User: The site on this DUF7344 domain-containing protein from Halobacteria is mostly helical, with aromatic and aliphatic side chains among charged ones. How can a nanobody cover the greasy parts while satisfying their polar neighbours?

Target: MRERETATNTPVGVTTPSLDTVFDILADRRRRFVLYHLYDAVDGVSTVEELVDFVAAHEPDDGPSRDELQIALYHIHLPKLEEAGVIEHDQRSETIRYWAQPSLEEWLEHAAYKERDS

Starting nanobody: QVQLVESGGGVVQPGRSLRLSCAASGSISNLLLMGWYRQAPGKQRELVASIFVGSGTTNYADSVKGRFTISRDNSKNTMYLQMNSLKPEDTAVYYCYAFELGPWDDPDGNGVLYWGQGTQVTVSS

Computed backbone of the complex, before any changes:
């Protein structure tokens, strides 16, 4: 199957991450679960509150508290995703827009099947 | 921990074939995928091929489609790269890699990218 040439058709401000960047994004469990939620979100849009709730619901019993997760998402994970061009964070409305990348989505689909759906 | 051991590199003439192997050990049930990178001198690393552990779905770089075939032996956690119709442009150090998602119940749950040491493939007349 021919690889899609989506990089040339991507809106301004959205880029295809390098493979090293994909590995770095997917290395953190919290970042993976943020992306699982966004992947399923209507029009790729979610609130930060919804992301924190989703990640917290999937943490093990001895994992970080919801407050700890909120701090980490705000200061570490969402900034990393935004720097990679995978999301846009509108801090005024506290909304996140996800920018789909074909190669990243293939990895997310398989990762979600392995760790969320199984 | 996953440990990766590569073999099968060498020097061959254009048009010939080589078969690379990568044996993985350790906590294999957590692997998302395995694959091959290559890096020629002065060039960026290039993803060559990958295979998802669960589904067996494969992906290839355009430069190798139809010539290279990635496969995995489910019983031994060994990955292979069959390289046919080799060209001088295929000359590179080939690295196998594996990406592990981490234990499901670990609070840190971090994925880990493992690399092999690399095996040289040289295609020259």
């Amino acid at each position: 199957m021919r690889e899609r040439e989506t990089a040339t058709n991507t809106p301004v401000g959205v880029t295809t991450p390098s493979l090293d960047t994909v590995f770095d994004i997917l290395a953190d469990r919290r970042r993976r679960f943020v992306l699982y939620h966004l992947y399923d979100a209507v029009d790729g849009v979610s609130t930060v509150e919804e992301l924190v709730d989703f990640v917290a619901a999937h943490e093990p019993d001895d994992g970080p508290s919801r407050d700890e997760l909120q701090i980490a998402l705000y200061h570490i994970h969402l900034p990393k995703l935004e720097e990679a061009g995978v999301i846009e964070h509108d801090q005024r409305s506290e909304t996140i827009r996800y920018w789909a990348q074909p190669s990243l989505e293939e990895w997310l689909e398989h990762a979600a099947y392995k760790e969320r759906d199984s | 921990q996953v440990q990766l051991v590569e073999s099968g590199g060498g020097v061959v003439q254009p048009g010939r074939s080589l078969r690379l192997s990568c044996a993985a050990s350790g906590s294999i049930s957590n692997l998302l995928l395995m694959g091959w990178y290559r890096q020629a001198p002065g060039k960026q690393r290039e993803l060559v091929a990958s295979i998802f552990v669960g589904s067996g779905t494969t992906n290839y770089a355009d430069s190798v489609k139809g010539r290279f075939t990635i496969s995995r032996d489910n019983s031994k956690n060994t990955m292979y790269l069959q390289m046919n119709s080799l060209k001088p442009e295929d000359t590179a150090v080939y690295y196998c890699y594996a990406f592990e998602l981490g234990p499901w119940d670990d609070p840190d749950g971090n994925g880990v990218l493992y690399w092999g040491q690399g095996t040289q493939v040289t295609v020259s007349s």

Expert: It needs close nonpolar contact, with hydrogen-bond partners in the right places. All structures and outcomes here are computed, not measured. Numbering runs sequentially along each chain, without an antibody scheme, and mutations are always in the nanobody.

User: The first step combines N30→Y, F52→L and L113→F. N30 grazes target K114, F52 in CDR2 lies against target E106, W107 and H110, and L113 meets target F23. What happens?

Expert: The variant ranks lower than the start, with no reliable pose. Three simultaneous mutations leave the cause open.

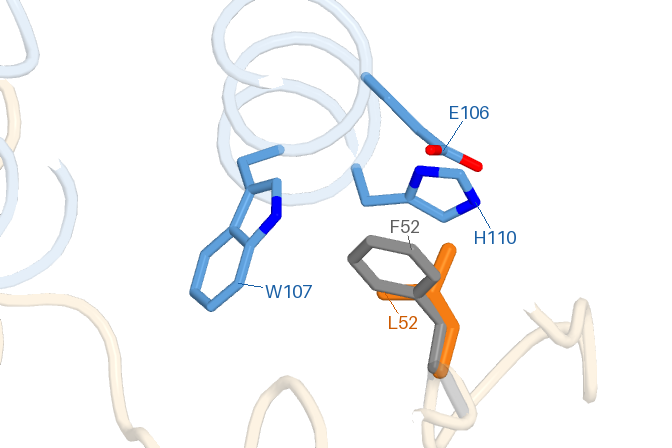
F52→L overlaid on the earlier pose near target E106, W107 and H110, with the old side chain gray, the new orange and target residues blue. These views use one predicted model apiece and draw its polar contacts as dashes; the discussion ignores those that don't recur across predictions.

User: What about F52→A alone, removing the ring from those three target residues?

Expert: It is predicted to impair binding, and the placement is uncertain. A methyl group probably covers too little of target W107 and H110.

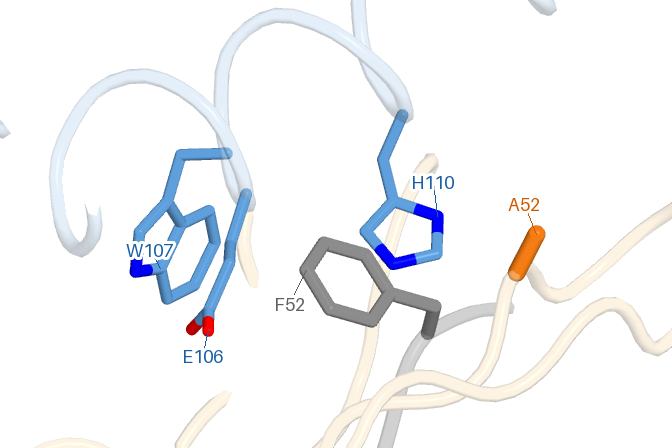
F52→A beside target E106, W107 and H110.

User: And F52→Y, keeping a ring at that spot?

Expert: This also ranks lower, without a dependable pose. The added hydroxyl may be hard to accommodate, suggesting that both size and polarity matter here. The start remains the running best.

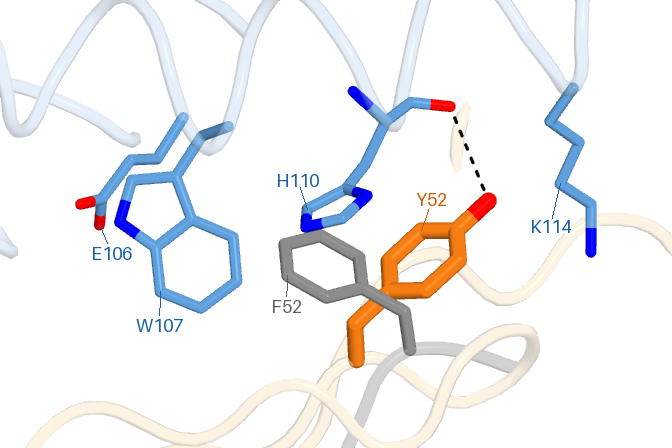
F52→Y with target E106, W107, H110 and K114.

User: L33 in CDR1 rests against target W107. How does L33→N fare?

Expert: The modelled interface improves greatly, making this the running best. N33 still touches target W107, and the nanobody's L32 now reaches it too. A compact polar side chain may let the loop settle closer, though the contacts only partly explain so large a gain.

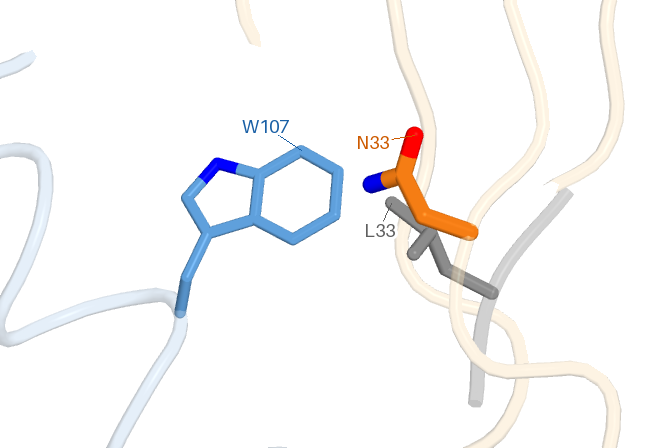
L33→N next to target W107.

User: Next come L32→F, N110→G and L113→D. L32 contacts target W107, H110, A111 and K114, N110 hydrogen-bonds to the backbone of target R29, and L113 touches target F23.

Expert: Together they are predicted to be severely damaging, and no trustworthy pose emerges. Crowding at 32, a lost hydrogen bond or a charge beside target F23 could each contribute.

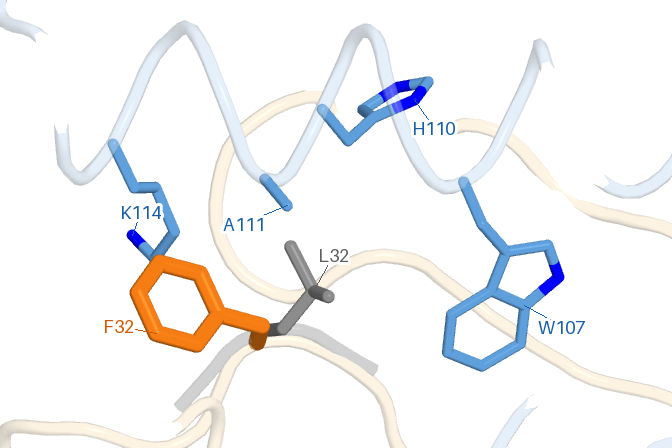
L32→F overlaid on the earlier pose, with target W107, H110, A111 and K114.

User: F99 in CDR3 sits against target F23 and L26. What does F99→L do?

Expert: The modelled interface deteriorates. L99 touches target F23 and W107 but not L26, and the nanobody shifts. Its L113 and W115 reach target L19, while L47 leaves target L19, Y97 leaves target F23, and G109 loses its backbone hydrogen bond to target R32. The ring at 99 probably holds the surrounding contacts in register, and it stays.

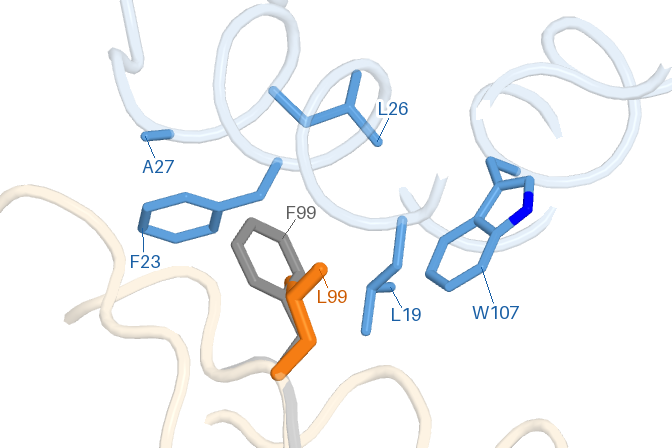
F99→L among target L19, F23, L26, A27 and W107.

User: G111 in CDR3 makes a backbone-to-backbone hydrogen bond with target A27. What about G111→A?

Expert: It is predicted to be advantageous and joins N33 in the running best. The bond persists, and the alanine adds side-chain contact with target A27. Framework Y37 gains a hydrogen bond to target D20, and D108 a backbone hydrogen bond to target R30. The methyl plausibly fills a small gap and steadies the loop.

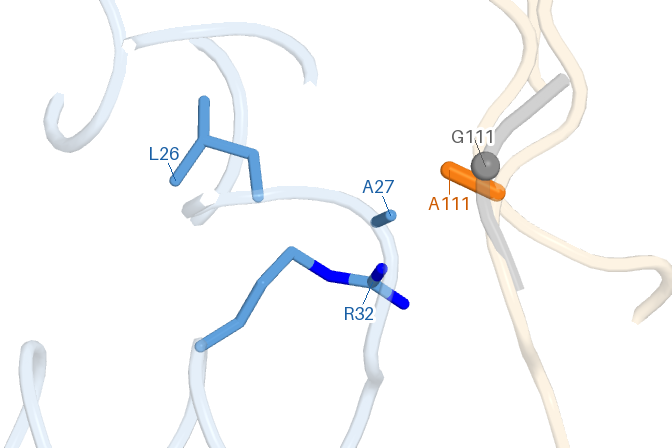
G111→A near target L26, A27 and R32.

User: Y97, at the base of CDR3, touches target F23. And with Y97→F?

Expert: The change is predicted to be tolerated, with no clear gain, so tyrosine stays. F97 contacts target L19 and F23, suggesting that the hydroxyl contributes little.

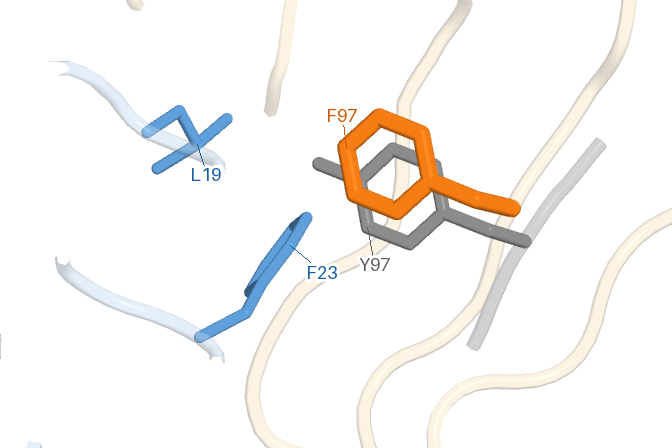
Y97→F beside target L19 and F23.

User: L101 in CDR3 lies against target R32, A111 and K114. How about L101→I?

Expert: It ranks about level, and leucine is kept. Of those contacts, I101 retains only target A111, while the backbone hydrogen bond to target K114 passes from the nanobody's L31 to S29. This position seems to allow some variation in aliphatic shape.

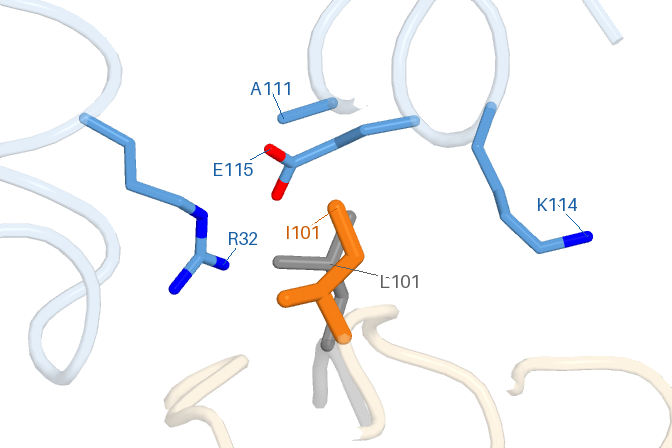
L101→I with target R32, A111, K114 and E115.

User: Now N30→W, D108→Y and A111→Y. N30 brushes target K114, D108 has its backbone bond to target R30, and the nanobody's A111 bonds to and touches target A27.

Expert: This set ranks much lower. W30 lies against target K114 and E115, Y108 only skims target D28 and R30, and Y111 keeps both interactions with target A27. The bond to target K114 again moves from L31 to S29. The lost bond at 108 or the added bulk may be responsible, but neither is isolated.

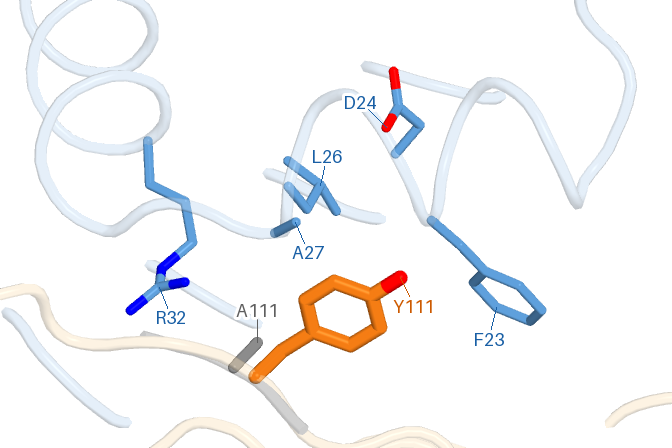
A111→Y amid target F23, D24, L26, A27 and R32.

User: What about L31→A, L32→R and G102→L? L31's backbone bonds to target K114, L32 covers target W107, H110, A111 and K114, and G102 just reaches target R32.

Expert: They are predicted to impair binding sharply, leaving the pose unresolved. Arginine may suit the largely nonpolar contact at 32 poorly, especially near target K114, though the other mutations could share the blame.

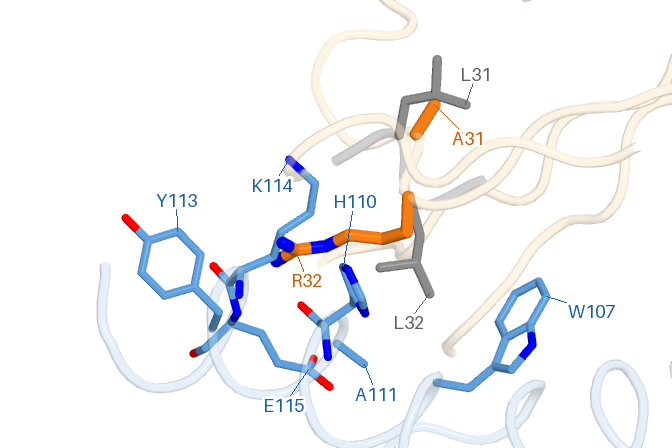
L32→R and L31→A overlaid on the earlier pose, with target W107, H110, A111, Y113, K114 and E115.

User: Then L31→I, T57→S and W104→E? L31 has that bond to target K114, T57 in CDR2 lightly touches target E106 and H110, and W104 grazes target S118.

Expert: The combination is predicted to improve binding, and all three enter the running best. S57 hydrogen-bonds to target E106, I31 only brushes target K114 as S29 takes over the bond, and E104 has no persistent target contact. Y37 gains contact with target F23, and D108 trades its backbone bond for a salt bridge with target R30. The new polar pairings may explain the gain, but no single mutation can be credited.

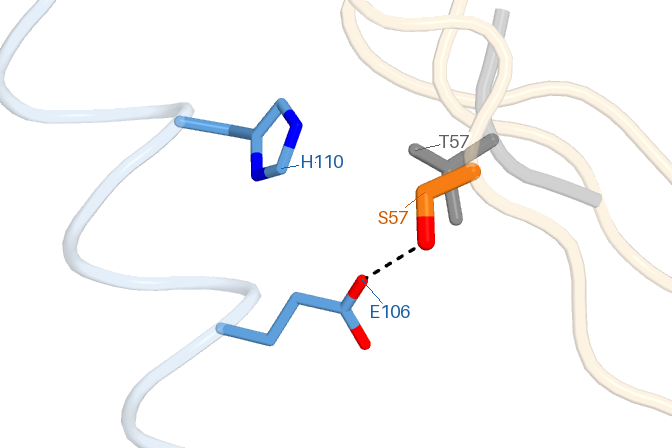
T57→S beside target E106 and H110.

User: Consider Y97→V, G109→W and N110→W. Y97 now meets target L19 and F23, G109's backbone bonds to target R32, and N110 skims target A27, D28 and R29.

Expert: The variant ranks far lower and has no credible placement. Two tryptophans might crowd the loop, or valine might leave the nonpolar patch underfilled.

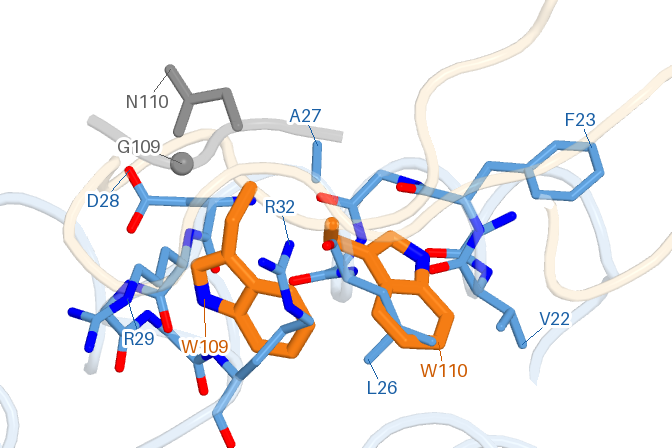
N110→W and G109→W overlaid on the earlier pose, along target T21 through R32.

User: And S29→Q, N33→I and F52→L? S29's backbone bonds to target K114, N33 touches target W107, and F52 covers target E106, W107 and H110.

Expert: These are predicted to be highly damaging, with the pose uncertain. That fits the earlier preferences for N33 and F52, without separating the three effects.

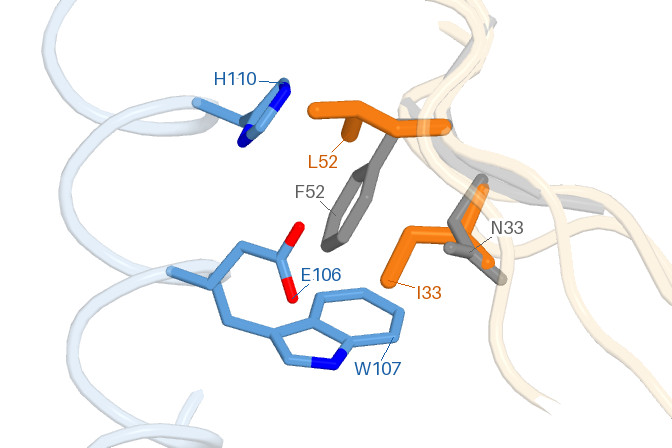
F52→L and N33→I overlaid on the earlier pose, near target E106, W107 and H110.

User: What does A111→L do on its own, where the nanobody's alanine touches and bonds to target A27?

Expert: The modelled interface deteriorates markedly. L111 keeps the backbone bond and contacts target F23, L26 and A27, but S29 loses its bond to target K114 and Y37 loses hold of target D20. The larger side chain probably wedges the partners apart, gaining local contact at a cost elsewhere.

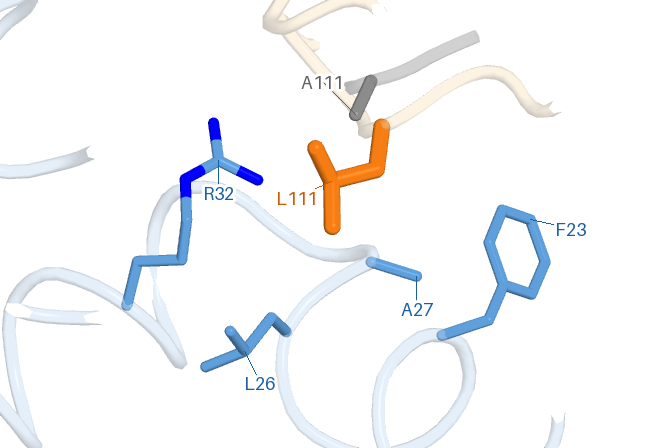
A111→L against target F23, L26, A27 and R32.

User: Which design is best overall?

Expert: The one carrying L31→I, L33→N, T57→S, W104→E and G111→A. It ranks far higher than the start, with a confidently predicted interface.

Final nanobody: QVQLVESGGGVVQPGRSLRLSCAASGSISNILNMGWYRQAPGKQRELVASIFVGSGSTNYADSVKGRFTISRDNSKNTMYLQMNSLKPEDTAVYYCYAFELGPEDDPDGNAVLYWGQGTQVTVSS

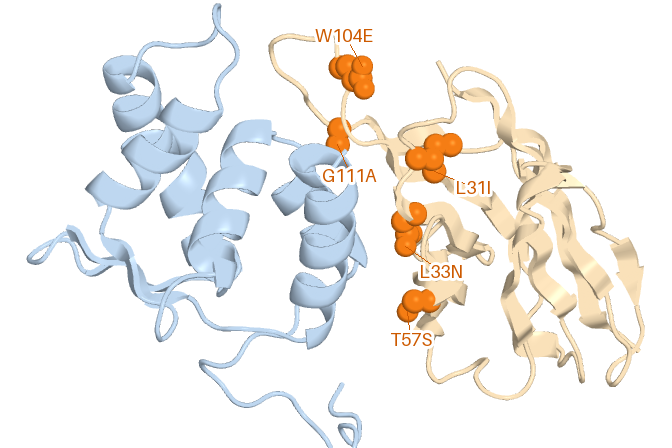
The final complex, with the target pale blue, the nanobody pale orange and side chains that differ from the start as orange spheres.

User: So what does this target want from a binder?

Expert: The predictions favor nonpolar cover for two patches. Target L19, F23 and L26 are covered by the nanobody's L47, Y37, Y97, F99 and L113, with phenylalanine preferred to leucine at 99 and either tyrosine or phenylalanine accepted at 97. Target W107, H110, A111 and K114 are met by L32, F52 and L101, with phenylalanine the best tried at 52 and asparagine preferred to leucine at 33.

Around these patches, the favored design pairs Y37 with target D20, S55 with target H110, S57 with target E106 and D108 with target R30. Backbone bonds link its S29, G109 and A111 to target K114, R32 and A27, respectively.

At nanobody position 111, the predictions favor alanine over both glycine and leucine. They argue against bulk there, against shrinking or hydroxylating F52 and, less certainly because those mutations come in groups, against large or charged replacements at 32 and 113.